This site posed a problem of mixed chemistry. It lay on an AraC/XylS-type helix-turn-helix protein from unclassified Lachnospiraceae, where positively charged side chains sat among aromatic rings, polar amides and stretches of loop. A nanobody had to cover the rings without leaving nearby charges and hydrogen-bonding groups buried and unpaired. All structures and outcomes described here were computed, and none was tested experimentally.

Target sequence: MGKKTVTEQVLSYIESNLDKELTLEKIAKELNYSKFYLARQFKRNIGVTLHKYIQSRRLTEAAGKLAESGKPIIEIAFEAGYGSQQAFTKAFCKEFMCTPQKYRKIGKVVQRRNKTGMNLNRIEKSNLYLFVEGRAAA

Starting nanobody: QVQLVESGGGLVQPGGSLRLSCVASGFTFSSYEMNWFRQAPGKEREFVAGVEAKSGSTYYADSVKGRFTVSRDDAKNTVYLQMNSLKPEDTGVYYCKREGEDPEDNLWGQGTQVTVSS

Co-folded model of the target and the binder:
């Protein structure tokens, strides 16, 4: 039957556990794979290391929180796994090319548009063509 | 038919040595990374050591580095685990695994028991 590949299992695990401990070792143990094999296959198939992928996903979640809530930036930083707001800001700027504070200002404008115009329609995100029927970027 | 058969387990005193073998059949052994896992009673299965197919690169869990050596002999379709300076915490069932990206390519042996006890 259509079981998930190891890379798909890892992606699914990451998405379900972004707010929890996520290390190569923990994921490999939960999936009964060698962490060395898992790291190599993930990078081969996804194009970045597992660590970098998780970091990017957590920063993306943090960006959502910046845009959608008034939660203090230091709390968002800790929820994204950073030991200080300073470290978070540095990583965020590298990823998004602007500070968390500036992103919050811009993101609130975008969020407002999305709420009234509705979801990310095809136009914006996707390439969607989309999703229309669940055409994932693969 | 495709299978992995481990052997070489047994009872040994602390500080002793054992050599495990895993004989593969039914597939192109030289194309696959082979790994050893172990499972102690009441605990989760854990990675022990592994060896890549082409490069022959080896990898070890921190708990066994310097004491265990994994190797492969592609002519005999066999992967080995030499275990030296054995400790009671090395006790468990040792499994050979063929690693695969697709679910059908993952294959586990039935395991061989290693008991380190004084």
């Amino acid at each position: 039957m259509g079981k998930k590949t190891v890379t798909e299992q890892v992606l699914s695990y990451i998405e379900s556990n972004l707010d929890k401990e996520l290390t190569l070792e923990k994921i490999a143990k939960e999936l009964n794979y060698s962490k060395f094999y898992l790291a190599r296959q993930f990078k081969r198939n996804i194009g970045v290391t597992l660590h970098k992928y998780i970091q990017s996903r957590r920063l993306t979640e943090a960006a959502g929180k910046l845009a959608e809530s008034g939660k203090p930036i230091i709390e968002i930083a800790f929820e994204a796994g950073y030991g200080s707001q300073q470290a978070f800001t540095k990583a965020f700027c590298k990823e998004f090319m602007c500070t968390p504070q500036k992103y919050r200002k811009i993101g609130k404008v975008v969020q407002r548009r999305n709420k009234t115009g509705m979801n990310l329609n095809r136009i914006e995100k996707s390439n969607l063509y989309l999703f229309v029927e669940g055409r994932a970027a693969a | 038919q495709v299978q992995l058969v481990e052997s070489g387990g047994g009872l040994v005193q602390p500080g002793g040595s054992l050599r495990l073998s895993c004989v593969a059949s039914g597939f192109t052994f030289s194309s696959y990374e082979m790994n050893w896992f172990r499972q102690a009673p009441g605990k989760e299965r854990e990675f022990v050591a592994g060896v890549e197919a082409k490069s022959g690169s080896t990898y070890y869990a921190d708990s066994v580095k310097g004491r265990f050596t994994v190797s492969r002999d592609d002519a005999k379709n066999t992967v080995y685990l030499q275990m030296n300076s054995l400790k009671p915490e090395d006790t468990g069932v040792y499994y050979c695994k063929r690693e695969g990206e697709d679910p059908e390519d993952n294959l586990w042996g039935q395991g061989t028991q290693v008991t380190v006890s004084s």

Residues were numbered sequentially along each chain, without an antibody numbering scheme. In the starting model, the nanobody's Glu33 (CDR1) and Glu52 (CDR2) formed salt bridges with the target's Arg40. Framework Phe37 covered the target's Asn32 and Tyr33, and framework Phe47 covered its Ser34 and Phe36. CDR3 ran from those loop residues toward the target's N-terminus.

## Variant 1: E99R

The predicted consequence of E99R, in CDR3, was greatly weakened binding. The binder's Glu99 had hydrogen-bonded to the backbone of the target's Ser34 and rested against its Tyr37. With arginine, the model could not place the nanobody reliably. A longer, positive side chain probably could not replace the carboxylate as an acceptor on this basic surface. The starting design was retained.

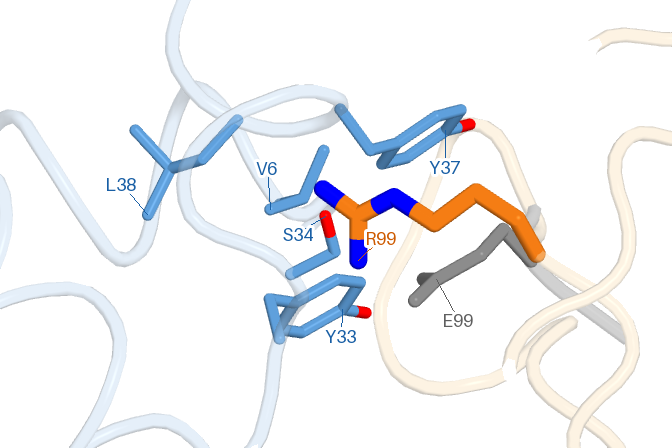
E99R laid onto the earlier pose near target Tyr33, Ser34 and Tyr37, with the old side chain gray, the new one orange and target residues blue. Dashes in these pictures mark polar contacts in a single prediction; the text counts only contacts that most of the models share.

## Variant 2: D102I and P103I

Swapped into the starting design, D102I and P103I boosted predicted binding. In CDR3, Asp102 had only grazed the target's Thr5, whereas Ile102 lay against its Lys3. Pro103 had contacted target Lys3 and Lys4, while Ile103 nestled against Lys4, Thr5 and Gln9 and made a backbone-to-backbone hydrogen bond with Lys4. Proline lacks an amide hydrogen, so replacing it may have enabled that pairing.

The binder's Glu101 also gained a salt bridge to target Arg44, although it lost contact with the Gln41 side chain and Glu99 lost its bond to Ser34. Neither substitution could be credited alone, and both were carried forward in the best design so far.

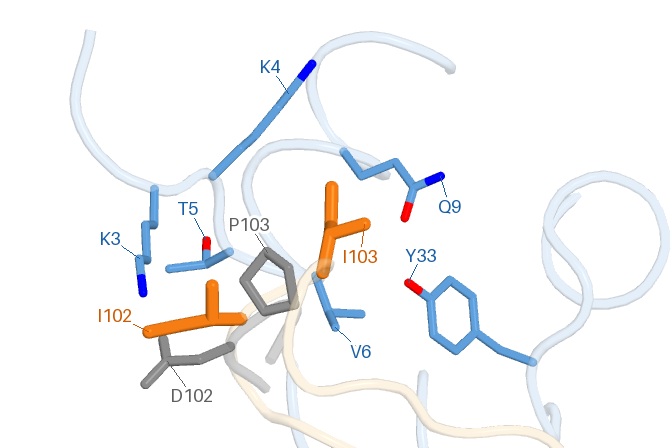
D102I and P103I beside target Lys3, Lys4, Thr5 and Gln9.

## Variant 3: G100W and I103A

For G100W with I103A, the model expected binding to fall. The backbone of the binder's Gly100 had hydrogen-bonded to target Tyr37, but tryptophan lost this bond and merely brushed the surface. Ala103 kept the backbone pairing with target Lys4 and touched Gln9 and Tyr33, yet no longer covered Lys4 and Thr5. The binder's Glu101 also lost its salt bridge. Added bulk at one position and lost bulk at the other may both have unsettled CDR3, and the pair was dropped.

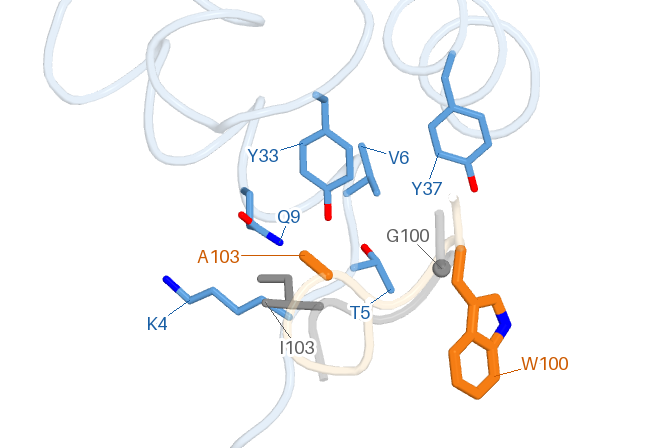
G100W and I103A with target Lys4, Gln9, Tyr33 and Tyr37.

## Variant 4: K97S and E101D

The predicted outcome of K97S and E101D for engagement of the target was a large loss. In CDR3, Lys97 had hydrogen-bonded to the backbone of target Asn32, and Glu101 had paired with target Val6 through its backbone and with Arg44 through its charge. No dependable complex emerged. Both replacements were shorter and may have fallen short of their partners, even though aspartate kept the charge. Neither was kept.

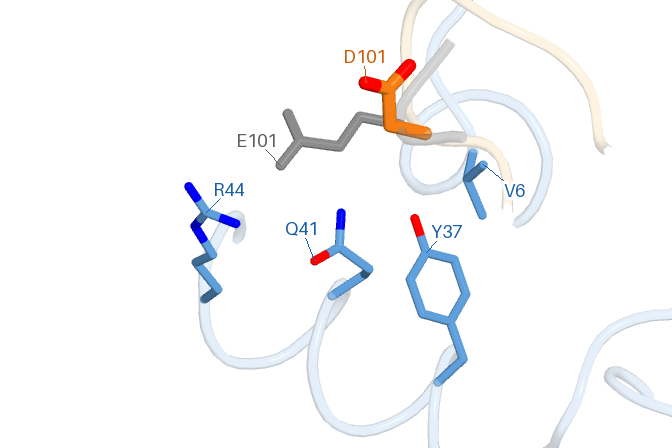
E101D laid onto the earlier pose near target Val6, Gln41 and Arg44.

## Variant 5: Y59H and G100N

Y59H and G100N in the binder were expected to lower affinity sharply. Tyr59, in CDR2, had lain against the target's Phe36 and Arg40 and hydrogen-bonded to the arginine, while Gly100 had bonded to target Tyr37. The variant had no well-defined binding arrangement. Histidine offered less reach, and asparagine might have crowded the loop, but their effects could not be separated. Both were discarded.

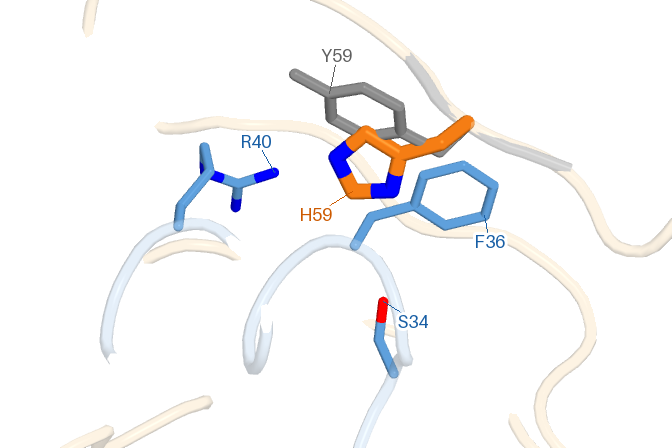
Y59H laid onto the earlier pose beside target Ser34, Phe36 and Arg40.

## Variant 6: I103E and N106M

The I103E and N106M mutant looked like a step backward in the model. Glu103 hardly reached the target's Lys4 and Gln9, and the backbone pairing made by isoleucine disappeared. Further along CDR3, Met106 lay against target Tyr33 in place of asparagine's hydrogen bond. The binder's Ile102 also left target Lys3. Nearby lysines apparently did not make an acid useful at position 103, and the pair was set aside.

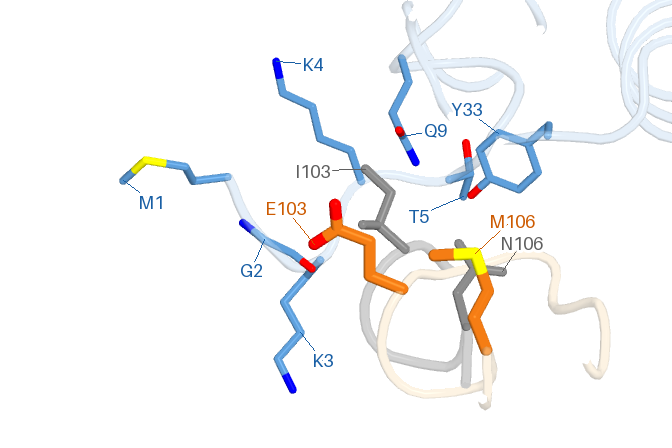
I103E and N106M with target Lys3, Lys4, Gln9 and Tyr33.

## Variant 7: G100A

The modelled consequence of G100A was strengthened binding. The backbone hydrogen bond at this position moved from the target's Tyr37 to its Tyr33. The binder's Glu99 regained its bond to the Ser34 backbone and settled against Tyr33, while Glu101 came to rest on target Thr5. Since the gains involved the backbone and neighboring residues, the methyl group probably helped by restricting the loop to a suitable shape. Ala100 joined both isoleucines in the best design so far.

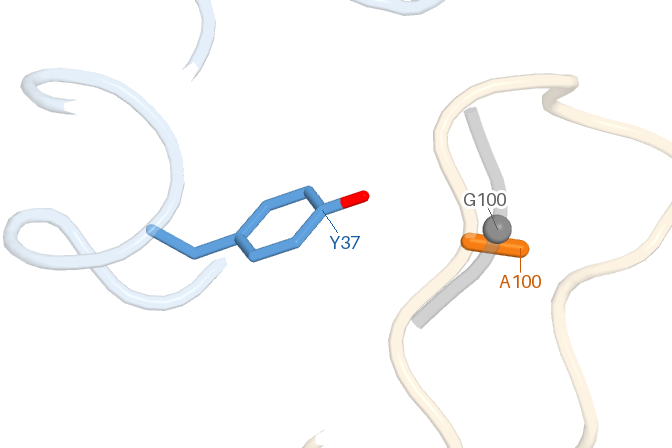
G100A beside target Tyr37.

## Variant 8: K97M and A100I

Introduced together, K97M and A100I severely impaired predicted binding, and the model found no convincing placement. Methionine approximated lysine's shape but lacked the amine that had bonded to the target's Asn32 backbone. Branched isoleucine may also have disturbed the backbone bond from Ala100 to target Tyr33. Either could have been responsible, and neither was retained.

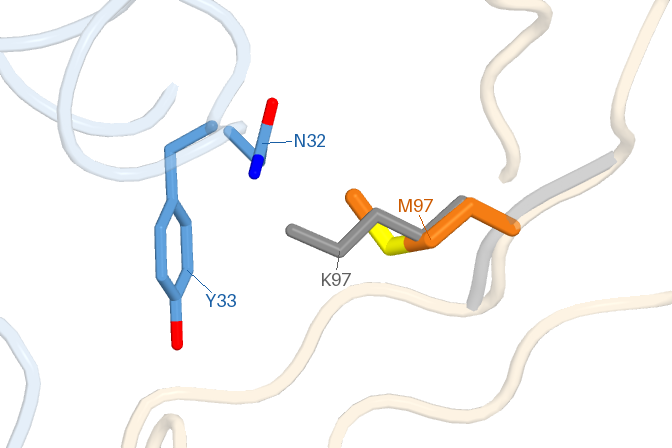
K97M laid onto the earlier pose near target Asn32 and Tyr33.

## Variant 9: K97Y and N106V

For K97Y with N106V, the model expected binding to fall steeply. The binder's Lys97 and Asn106 had hydrogen-bonded to adjacent target residues, Asn32 and Tyr33. A rigid tyrosine was unlikely to reproduce lysine's geometry, and valine had no polar side-chain group. With no reliable complex to inspect, these remained inferences. The pair was rejected.

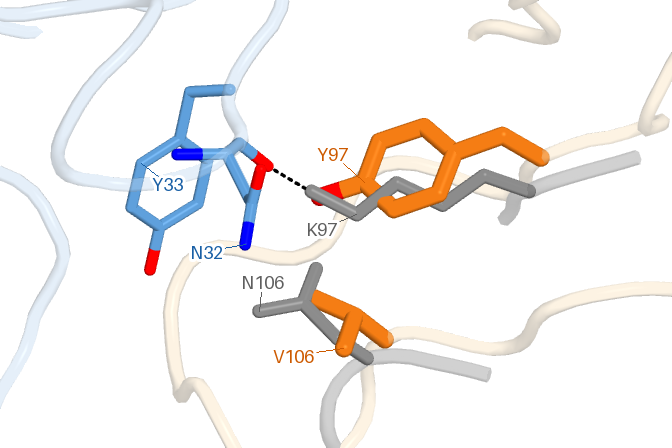
K97Y and N106V beside target Asn32 and Tyr33.

## Variant 10: E99L

The computed outcome of E99L for target engagement was a loss. Leucine still lay against the target's Tyr37, but gave up glutamate's contact with Tyr33 and its bond to the Ser34 backbone. The binder's Ala100 also lost its bond to Tyr33, and Tyr59 drew away from target Arg40. Together with the arginine result, this suggested that the carboxylate helped seat the nanobody in a way that nonpolar contact could not. Glu99 stayed.

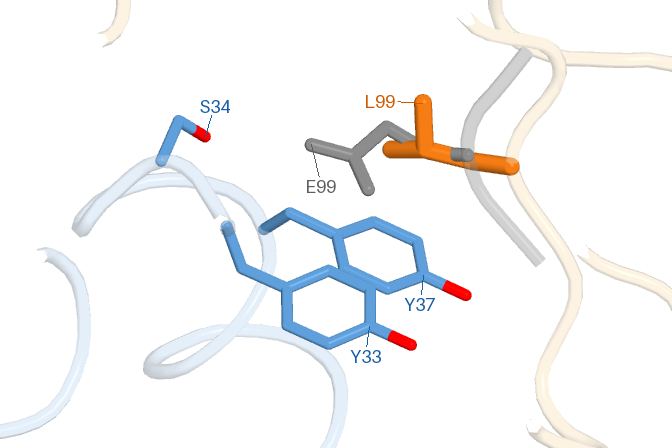
E99L with target Tyr33, Ser34 and Tyr37.

## Variant 11: I102L and N106T

I102L and N106T were expected to lower affinity for the target. Leu102 covered target Lys3 as isoleucine had, but Thr106 made no lasting contact where asparagine had engaged Tyr33. The binder's Glu101 also lost a hydrogen bond to target Gln41. The contacts pointed toward position 106, though the pairing left that unproven. Neither was adopted.

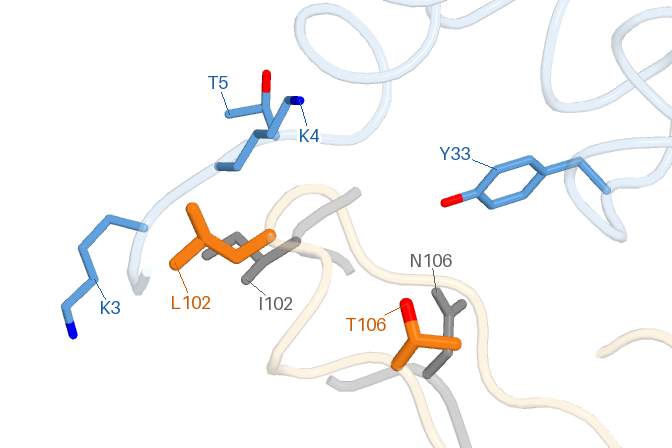
I102L and N106T near target Lys3 and Tyr33.

## Variant 12: K97A

In the model, the K97A mutant looked like a long step backward. Alanine could not offer lysine's hydrogen bond to the target's Asn32 backbone, and no trustworthy complex was predicted. This lone substitution showed that losing Lys97 was enough to account for the earlier paired results at this position, without clearing their other substitutions. Both reach and a terminal amine seemed to matter, so lysine remained.

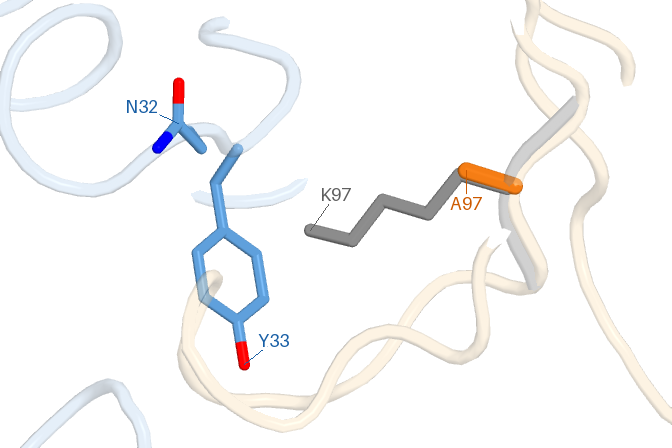
K97A laid onto the earlier pose beside target Asn32 and Tyr33.

## Variant 13: N106Q

The predicted consequence of N106Q was essentially preserved binding. Glutamine stayed against the target's Tyr33 but lost asparagine's hydrogen bond, which therefore seemed dispensable. The binder's Ala100 switched its backbone bond to target Tyr37, Glu99 lost its hold on Tyr33 and Ser34, and framework Glu44 approached the like-charged target Glu30. The contacts did not explain why these changes cost so little. With no gain, Asn106 was kept.

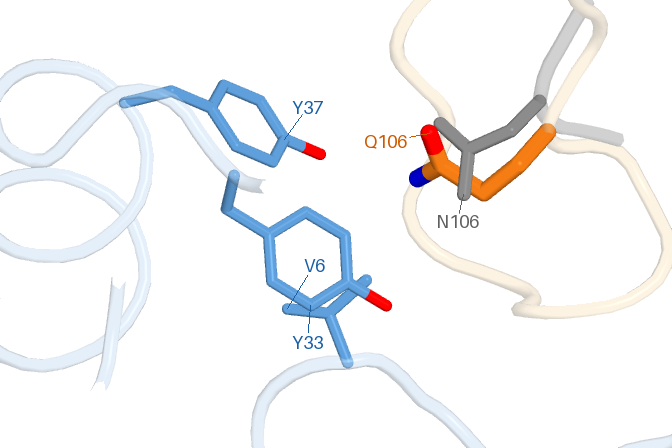
N106Q with target Val6, Tyr33 and Tyr37.

## Variant 14: Y59Q and I102V

Swapped into the best design so far, Y59Q and I102V did not appreciably alter predicted binding. Gln59 kept tyrosine's contact with target Phe36 but lost its interactions with Arg40, and Val102 still covered target Lys3. Barring offsetting effects, both positions had some latitude, perhaps because the binder's Glu33 and Glu52 already engaged Arg40. The pair was not carried forward.

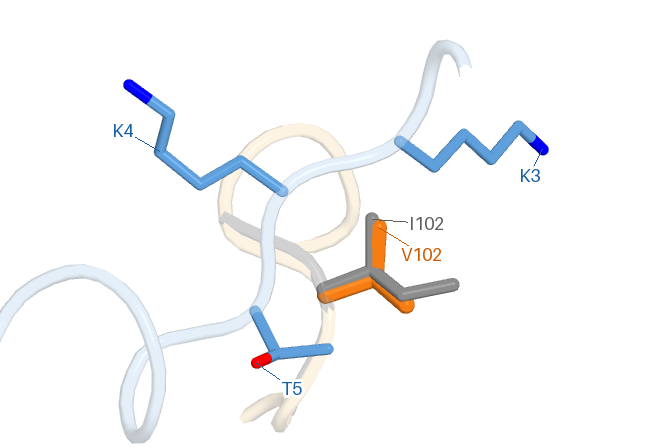
I102V beside target Lys3, Lys4 and Thr5.

## Variant 15: N106W

For N106W, the model expected binding to drop markedly. Tryptophan kept both the contact and a hydrogen bond with target Tyr33 and also reached Asn32, while the binder's Glu104 met target Lys3. However, Glu99 lost its bond to target Ser34, Ala100 its bond to Tyr33, and Glu101 its contact with Thr5. The large ring may have displaced CDR3, although glutamine had caused similar losses harmlessly, so the contacts explained the drop only partly. Tryptophan was not kept.

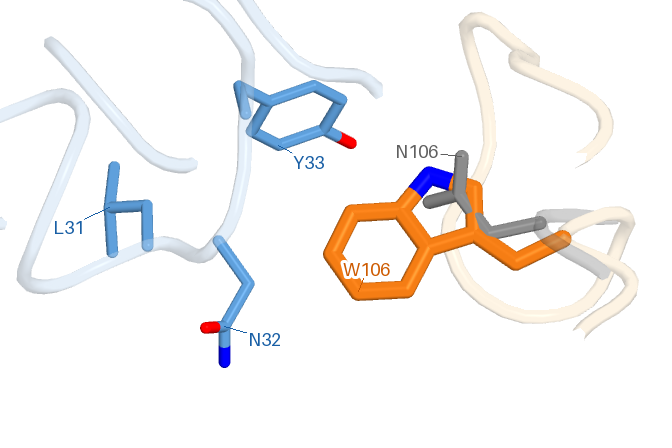
N106W with target Leu31, Asn32 and Tyr33.

## Variant 16: A100D and I103S

The predicted outcome of A100D and I103S was a severe loss of engagement, with no settled binding arrangement. Serine removed the hydrocarbon with which Ile103 had covered the target's Lys4, Thr5, Val6 and Gln9. Aspartate put a charge close to the stretch of backbone that had bonded to target Tyr33, possibly distorting it. Both were dropped.

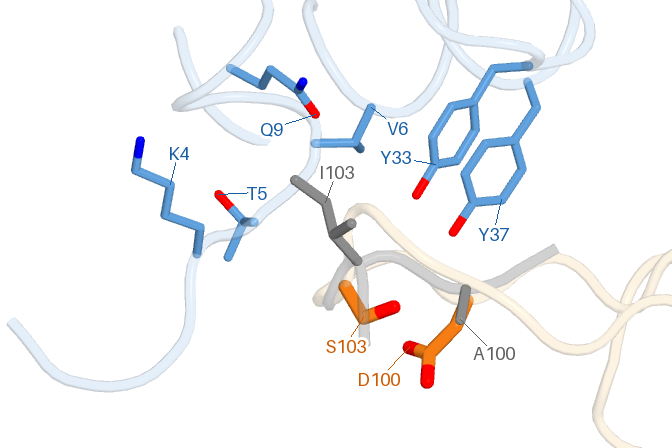
A100D and I103S laid onto the earlier pose near target Lys4, Gln9, Tyr33 and Tyr37.

## Variant 17: E99Y and E101I

E99Y and E101I were expected to lower affinity greatly, and the model could not position this variant with confidence. The binder's Glu99 had bonded to the target's Ser34 backbone, and Glu101 had hydrogen-bonded to Gln41 and Asn45 while forming a salt bridge with Arg44. Removing both carboxylates probably left these polar groups without suitable partners. The glutamates were retained.

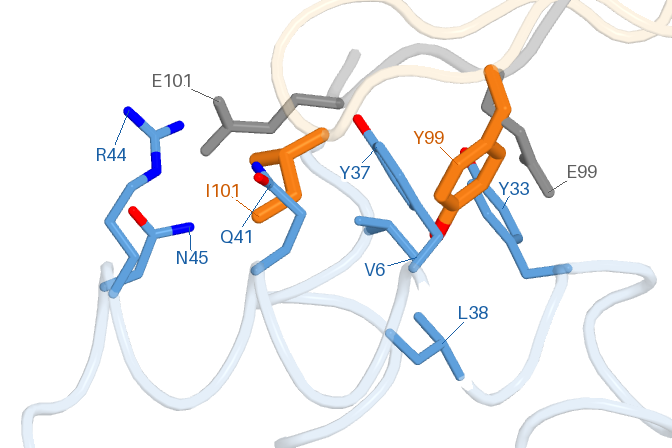
E99Y and E101I laid onto the earlier pose near target Tyr33, Tyr37, Gln41, Arg44 and Asn45.

## Variant 18: A100E and I103S

The A100E and I103S mutant looked like a step backward in the prediction. Glu100 preserved alanine's backbone bond to target Tyr33. Ser103 kept the backbone pairing with target Lys4 and hydrogen-bonded to Gln9 and Tyr33, but these bonds apparently did not replace isoleucine's nonpolar contact. The binder's Glu101 also lost its bond to target Gln41. Since variant 16 shared Ser103, glutamate was better tolerated than aspartate at position 100, perhaps because it held the charge farther from the backbone. Neither substitution was kept.

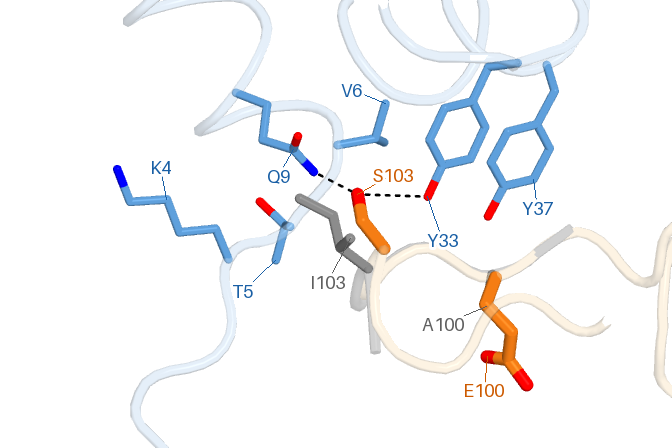
A100E and I103S with target Lys4, Gln9, Tyr33 and Tyr37.

## The best design and what the target wanted

The best design overall was variant 7, carrying G100A, D102I and P103I. Its predicted binding was far better than that of the start, although the modelled interface was only moderately confident.

Final nanobody: QVQLVESGGGLVQPGGSLRLSCVASGFTFSSYEMNWFRQAPGKEREFVAGVEAKSGSTYYADSVKGRFTVSRDDAKNTVYLQMNSLKPEDTGVYYCKREAEIIEDNLWGQGTQVTVSS

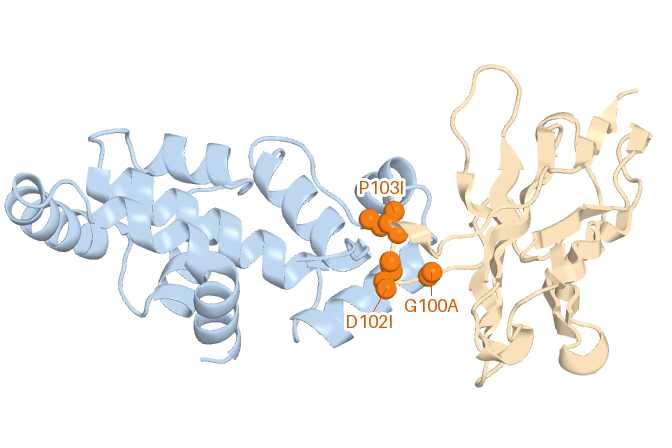
The whole final complex, with the target pale blue, the binder pale orange and side chains differing from the start as orange spheres.

The predictions favored a CDR3 with well-placed polar anchors: Lys97 for the target's Asn32 backbone, Glu99 for its Ser34 backbone, and Glu101 for its Gln41, Arg44 and Asn45, although Glu101 was only ever changed in pairs. Between the glutamates, alanine did best at position 100. Toward the target's N-terminus, the model favored an aliphatic residue at 102 over Lys3, and isoleucine at 103, pairing with the Lys4 backbone and covering Thr5, Val6 and Gln9. Position 106 accepted asparagine or glutamine against target Tyr33.

Outside CDR3, binder position 59 appeared to tolerate glutamine. The binder's Glu33 and Glu52 at target Arg40, and its Phe37 and Phe47 over the aromatic patch, remained in the interface but were never varied.

The predictions argued against replacing Lys97, giving Glu99 a positive or nonpolar side chain, or placing tryptophan at 106. Less certainly, because the evidence came from paired substitutions, they disfavored anything larger than alanine at 100 and small or polar residues at 103.